Q: What surface of the target does the binder cover?

A: A patch of helices and adjoining loops near the N-terminus of a helix-turn-helix transcriptional regulator from Bacillaceae. All structures and binding effects here are computed and would need confirming by experiment.

Q: The target sequence is: MKHIGEKIKDLRLKHGMTLKELGDAIEFNYSNLSKIERGHRKPAIEFLQRLAHYFKVEMSYFFNGQKYLQDEENIEEYQLIDLIEEMKRKNISYEELLEMIRKLDDMKNQVE

The starting binder, a nanobody, is: EVQLVESGGGLVQAGGSLRLSCVASGIIPDNSQLAWYRQPPGNERDWVATIEDGDLYYADSVKGRFTVSRDNAKNTLYLQMNSLEPEDTATYYCWDFRNKIWGQGTLVTVSS

Predicted starting complex, target first:
């Protein structure tokens, strides 16, 4: 089972980068990056978004539902990030999403 | 001024073992970050293993089968490859993260 910090390190190493190089590339302090990779600091959502953009991977790369459902206290935030990215990919606006939520709610109550 | 020369490649049957060597012609500090990568025929270069400050990191596909090590007195990085599979067939390259240099590569062919 890999922690999110280990996934970040693997991605950096796959691209042949030092901590300093990655920190410079995403404008992030590489000492804090080192702490995140080693599991001594939790990565912020903004940090993961920058990594995903830089390496051209989906936010889901940092989460394996099977491997990170346990004890992951930021799971709702990551789920929201995935939703926002999907909305962008499908060109769905906030208003459209709210309308679809209302329709779903209506469908649930339709059984009345 | 640093040059890397890989050796130890060859033809081996599946299940066999090989040890690759990467000899540096310059001074490599004890804390330098060194790695093995491989390029399968017709494919992109893939990360295999990294040694960083004595810590060892492996790609999932080789974990438990490959061991990276170094001999600082001989300026040599090693890759011990056990339980070889045909999918391990590739040209293996040594990488120095600091100097940004590759070796010339050594070909490993694993026959079924």
């Amino acid at each position: 089972m890999k922690h999110i910090g280990e996934k970040i390190k693997d991605l950096r190493l796959k691209h042949g980068m030092t901590l300093k190089e990655l920190g410079d590339a995403i404008e992030f302090n590489y000492s804090n990056l080192s702490k995140i990779e080693r599991g001594h600091r939790k990565p912020a959502i903004e940090f993961l978004q920058r990594l995903a953009h830089y390496f051209k991977v989906e936010m889901s790369y940092f989460f394996n539902g099977q491997k990170y459902l346990q004890d992951e206290e930021n799971i709702e935030e990551y789920q929201l990030i995935d939703l926002i990215e999907e909305m962008k990919r499908k060109n769905i606006s906030y208003e459209e999403l709210l309308e679809m939520i209302r329709k779903l709610d209506d469908m649930k109550n339709q059984v009345e | 001024e640093v040059q890397l020369v890989e050796s130890g490649g060859g033809l081996v049957q599946a299940g066999g073992s090989l040890r690759l060597s990467c000899v540096a012609s310059g001074i490599i500090p004890d804390n330098s970050q060194l790695a093995w990568y491989r390029q399968p025929p017709g494919n992109e270069r893939d990360w295999v293993a990294t040694i960083e400050d004595g810590d060892l990191y492996y790609a999932d596909s080789v974990k438990g089968r490959f061991t990276v090590s170094r001999d600082n007195a001989k300026n040599t990085l090693y890759l011990q490859m056990n339980s070889l599979e045909p999918e391990d067939t590739a040209t293996y390259y040594c990488w120095d993260f600091r100097n940004k240099i590759w070796g010339q590569g050594t070909l490993v062919t694993v026959s079924s």

How are substitutions numbered and compared?

A: Numbering is sequential along each chain, with no antibody scheme. Each round alters the template, the best binder so far, and is compared with it.

Q: The starting binder has no reliable pose, so its contacts are unknown. Does T50→D in CDR2 strengthen or weaken the predicted complex?

A: It weakens it. The variant cannot be placed reliably either, so no contacts explain why.

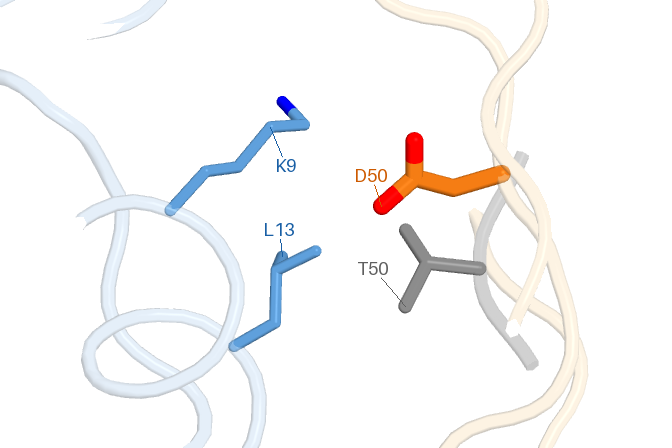
T50→D with target K9 and L13, showing the old side chain in gray, the new in orange and target residues in blue. Only one of the repeated predictions is pictured each time, with dashes for its possible hydrogen bonds; the description keeps to bonds found in a majority of the models.

Q: Would W95→Y in CDR3 be expected to raise or lower binding?

A: Neither; it likely leaves binding about unchanged. The pose remains uncertain, and W95 stays.

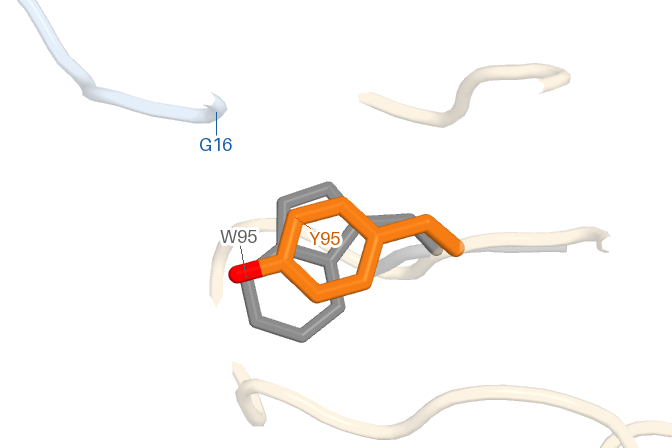
W95→Y with target G16.

Q: How does F97→V, also in CDR3, affect the computed favourability of binding?

A: It goes up, and this becomes the template. A defined pose appears, with V97 against target G16 and M17. The smaller side chain may fit this loop where a ring cannot.

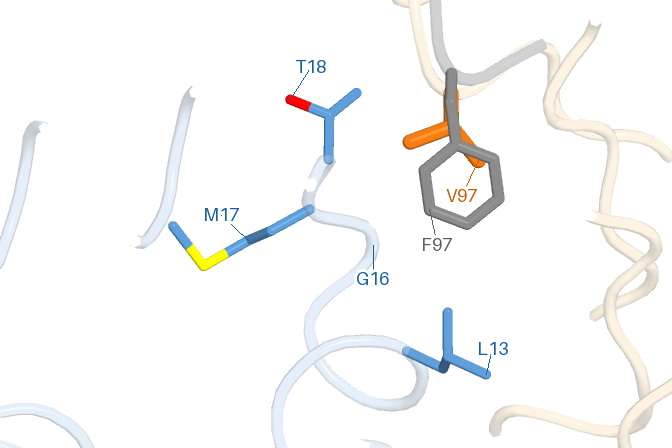
F97→V with target L13, G16, M17 and T18.

Q: Binder Q33 hydrogen-bonds to the target's M17 backbone and touches T18, while binder Y57 hydrogen-bonds to K9 and lies against K9 and L13. Is a variant combining Q33→E, Y57→D and V97→F a stronger or weaker binder?

A: Far weaker in the prediction, with no dependable pose. Restoring F97 is a plausible cause, but this round cannot separate the three substitutions.

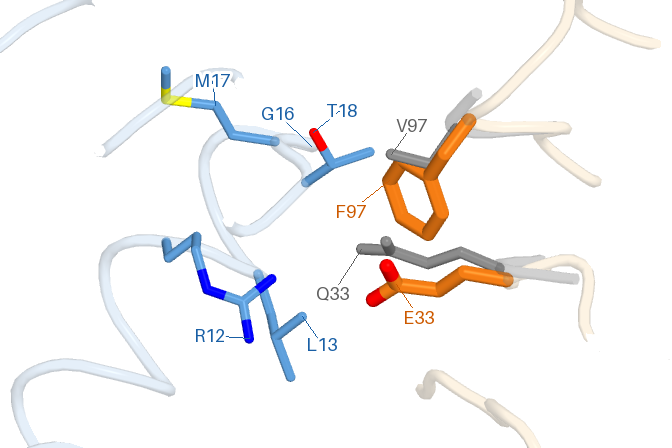
V97→F and Q33→E laid onto the template's pose, with target R12, L13, G16, M17 and T18.

Q: Describe how V97→A, at the contact with target G16 and M17, binds compared with the template.

A: About as the template does, in the model, so V97 stays. A97 only grazes target G16, T18 and E21, but binder W95 gains a hydrogen bond to the G16 backbone, which may compensate.

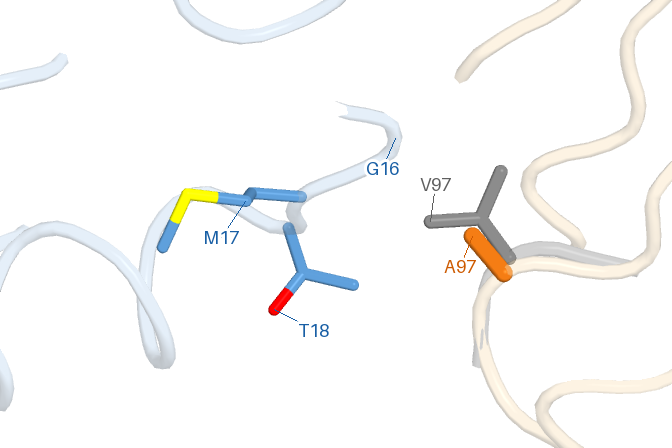
V97→A with target G16, M17 and T18.

Q: Binder T50 rests on target L13, and R98 brushes target T18. Binder K100 hydrogen-bonds to the target's G16 backbone and forms a salt bridge with E21. Claim: a variant with T50→I, R98→H and K100→S binds about as well as the template. True or false?

A: False; it is predicted to bind far worse, and its placement becomes uncertain. Losing the lysine's contacts may matter, though no substitution is isolated.

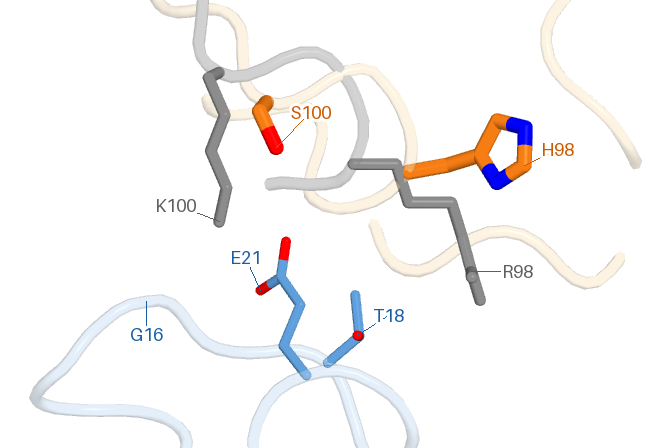
K100→S and R98→H with target G16, T18 and E21.

Q: Does K100→Y alone, at that G16 and E21 contact, strengthen or weaken the complex?

A: It greatly weakens the modelled complex, leaving no clear pose. Tyrosine lacks the positive charge that presumably suits E21.

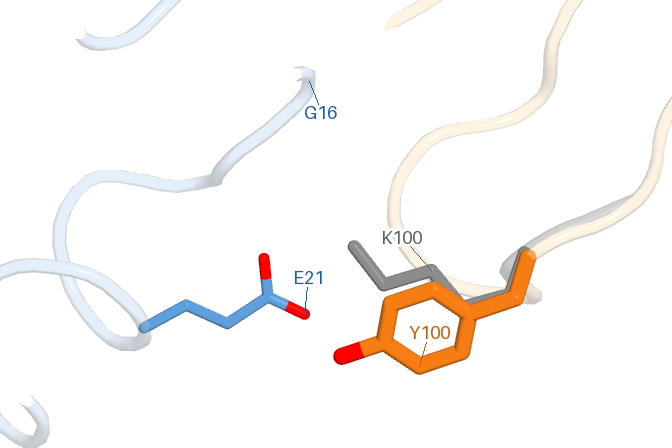
K100→Y laid onto the template's pose, with target G16 and E21.

Q: Would K100→L be expected to raise or lower binding?

A: Lower it sharply, most likely, again without a settled pose. Leucine keeps a hydrocarbon chain but can make neither polar contact, suggesting that lysine's charged tip matters.

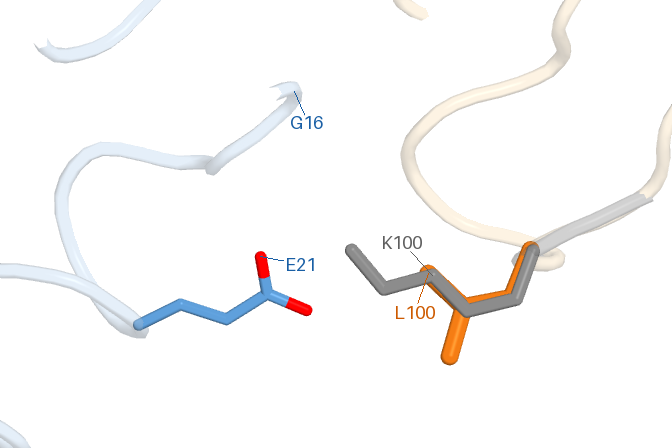
K100→L laid onto the template's pose, with target G16 and E21.

Q: In CDR2, E52 forms a salt bridge with target R12 and sits near the like-charged target E37. How does E52→D affect the favourability of binding?

A: It falls steeply in the prediction, and the pose is unresolved. Aspartate keeps the charge but is one carbon shorter, perhaps too short to reach R12.

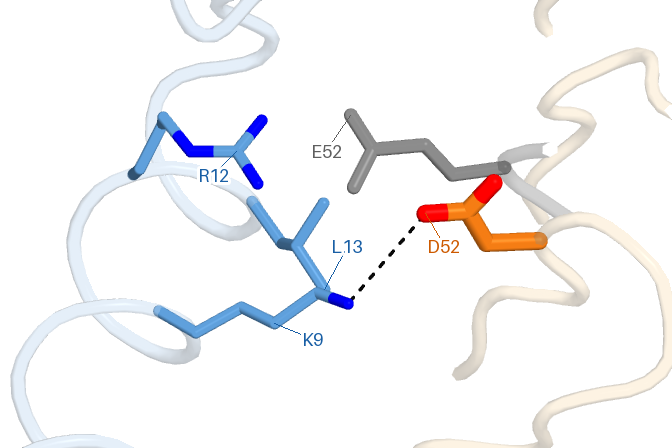
E52→D with target K9, R12 and L13.

Q: Back at the lysine that holds target G16 and E21, is K100→G a stronger or weaker binder?

A: Much weaker, as computed, with no trustworthy pose. Aromatic, aliphatic and minimal replacements all lose out, which points to charge more than size in this template.

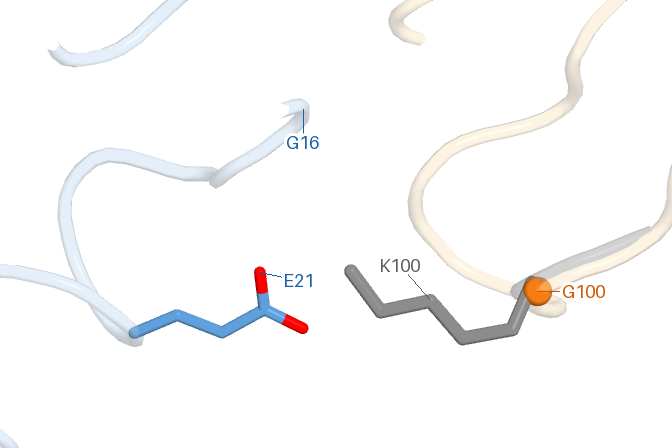
K100→G laid onto the template's pose, with target G16 and E21.

Q: In CDR2, Y57 hydrogen-bonds to target K9 and leans on K9 and L13. Describe how Y57→D alone binds compared with the template.

A: More tightly, by prediction, and it is carried forward. D57 forms a salt bridge with K9 and contacts target R38, so an acid seems to suit this basic patch.

The pose also shifts. In the framework, Y37 trades hydrogen bonds to the target's L13 and G16 backbones for one to D10, and settles against K14. Binder D46 meets target K2, while binder W47 leaves K14. The gain may partly reflect this rearrangement. Either way, a helpful substitution can hide in a losing combination, as this one does earlier.

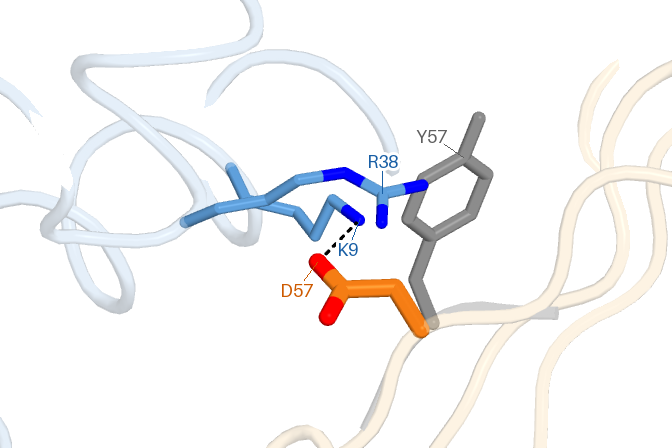
Y57→D with target K9 and R38, the old binder laid onto the new pose.

Q: In CDR1, Q33 now just rests against target T18. Claim: Q33→F and the template bind about equally. True or false?

A: False; the variant is predicted to bind better and becomes the template. F33 spreads over target L13, M17 and T18, probably burying more nonpolar surface. Binder Y37 gains contact with L13 as T50 loses it, and binder E52 now touches target L19 and hydrogen-bonds to its backbone.

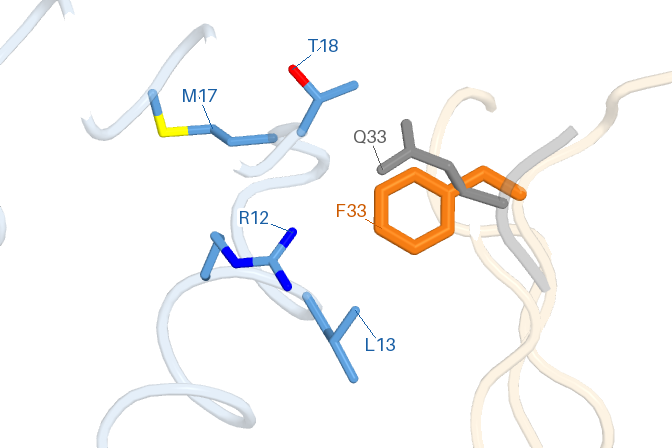
Q33→F with target R12, L13, M17 and T18, the old binder laid onto the new pose.

Q: Binder T50 now touches target K9, Y58 has no steady partner, and R98 bonds to the target's G16 backbone and pairs with E21. Do T50→D, Y58→H and R98→K together strengthen or weaken the complex?

A: They strengthen the modelled complex, and all three are kept. D50 forms a salt bridge with K9, H58 has no lasting contact, and K98 preserves the arginine's interactions. The backbone of binder R45 gains a hydrogen bond to target K14, while Y37 loses target L13.

The new salt bridge is a tempting explanation, but no substitution can be credited alone. T50→D scores worse in the starting binder, so any benefit probably depends on a pose that brings it to K9.

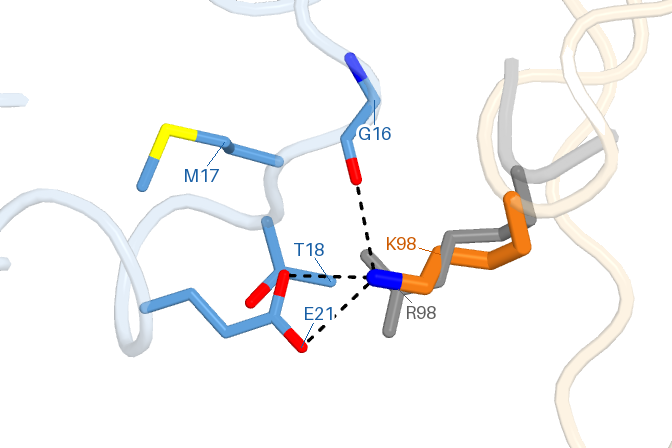
R98→K with target G16, M17, T18 and E21.

Q: Binder E52 holds both R12 and L19 of the target. How does E52→P affect the favourability of binding?

A: It drops greatly in the model. P52 makes no stable contact. Binder W47 loses target E6, and binder L56 loses its backbone hydrogen bond to target R38, although D57 gains a salt bridge there. Proline removes the carboxylate and may also distort CDR2.

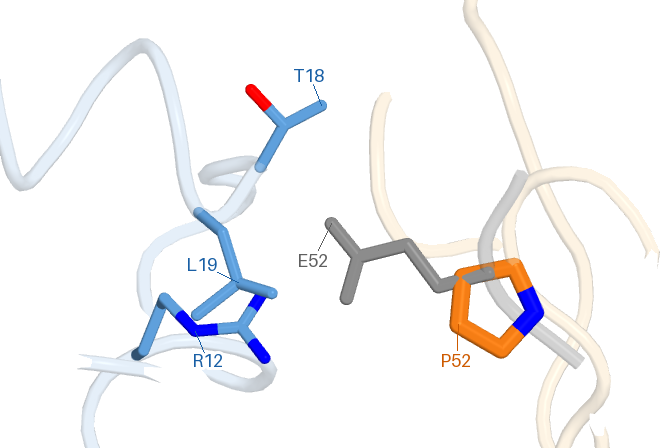
E52→P with target R12, T18 and L19.

Q: In CDR2, D55 only skims target R38. Is D55→N a stronger or weaker binder?

A: Neither; it is predicted to be about on par, so D55 stays. N55 has no steady partner, and L56 loses its backbone bond to R38. This peripheral charge appears to matter little.

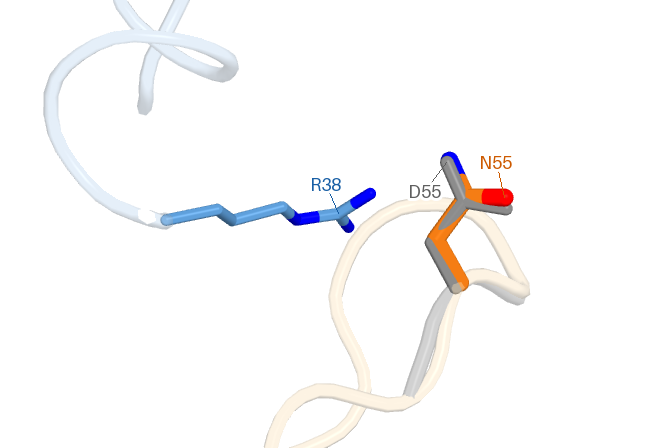
D55→N with target R38.

Q: Binder V97 now sits against target L13 and G16. Describe how V97→G binds compared with the template.

A: Far more weakly, by prediction. G97 hardly reaches either residue, and new contacts from F33 to target M17 and D57 to target R38 do not make up for it. Alanine is tolerated in an earlier template, but glycine may leave a gap or loosen CDR3.

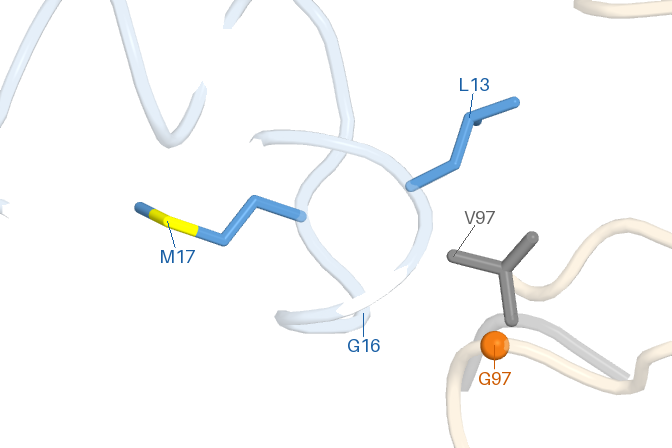
V97→G with target L13, G16 and M17.

Q: Binder F33 covers target L13 and T18. Claim: F33→S and the template bind about equally. True or false?

A: False; the variant is expected to bind worse. S33 only brushes L13, and binder W47 loses its L13 contact too. A small polar side chain probably cannot cover this nonpolar patch.

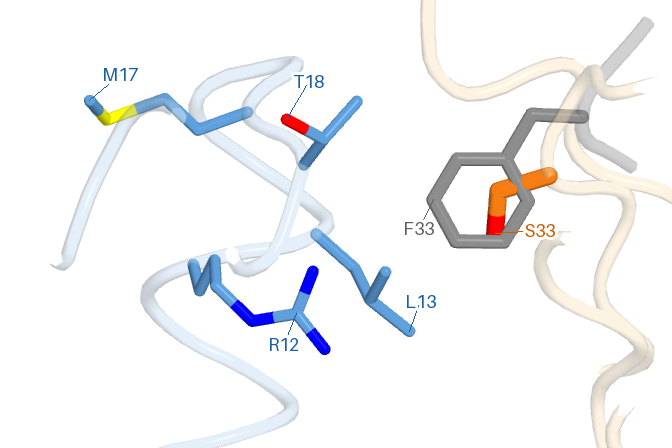
F33→S with target R12, L13, M17 and T18.

Q: With E52 engaging target L19 as well as R12 in this template, does E52→D strengthen or weaken the complex?

A: It greatly weakens the predicted complex. D52 loses the salt bridge and hydrogen bond and merely grazes L19, though binder D57 gains a salt bridge with target R38. As in the earlier template, charge without reach seems insufficient.

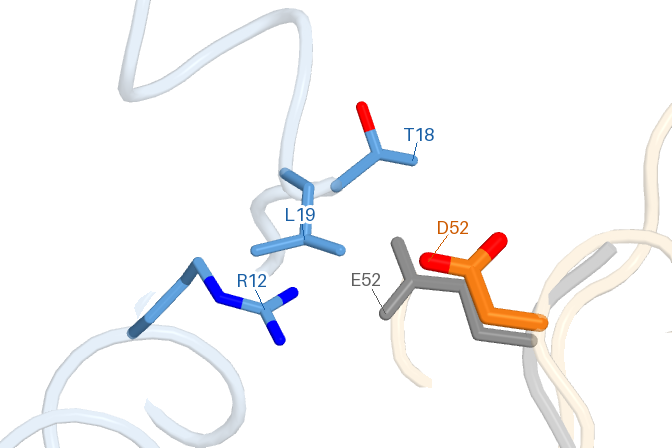
E52→D with target R12, T18 and L19.

Q: Which design comes out best overall?

A: The one carrying Q33→F, T50→D, Y57→D, Y58→H, F97→V and R98→K. It is predicted to bind far better than the start, with a confidently modelled interface. Its sequence is: EVQLVESGGGLVQAGGSLRLSCVASGIIPDNSFLAWYRQPPGNERDWVADIEDGDLDHADSVKGRFTVSRDNAKNTLYLQMNSLEPEDTATYYCWDVKNKIWGQGTLVTVSS

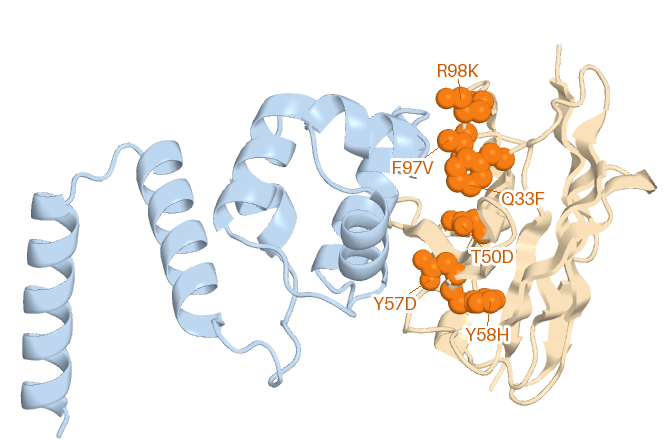
The final complex, with the target pale blue, the binder pale orange and side chains that differ from the start as orange spheres.

Q: What does this target want from a binder?

A: The predictions favour acids facing its basic residues: binder D57 and perhaps D50 at target K9, and a full-length glutamate at 52 for target R12 and the L19 backbone. Around target L13, they favour an aromatic ring at 33 and a small nonpolar side chain at 97.

They also favour a positive CDR3 residue at target G16 and E21. K100 fills that role early, while in the final design K98 does and K100 rests on target H15. Binder Y37, R45, D46, W47, W95 and W102 extend the interface, largely around target K14, L13 and K2.

The predictions argue against shortening or removing the acid at 52, phenylalanine or glycine at 97, serine at 33, and neutralising the lysine that pairs with target E21.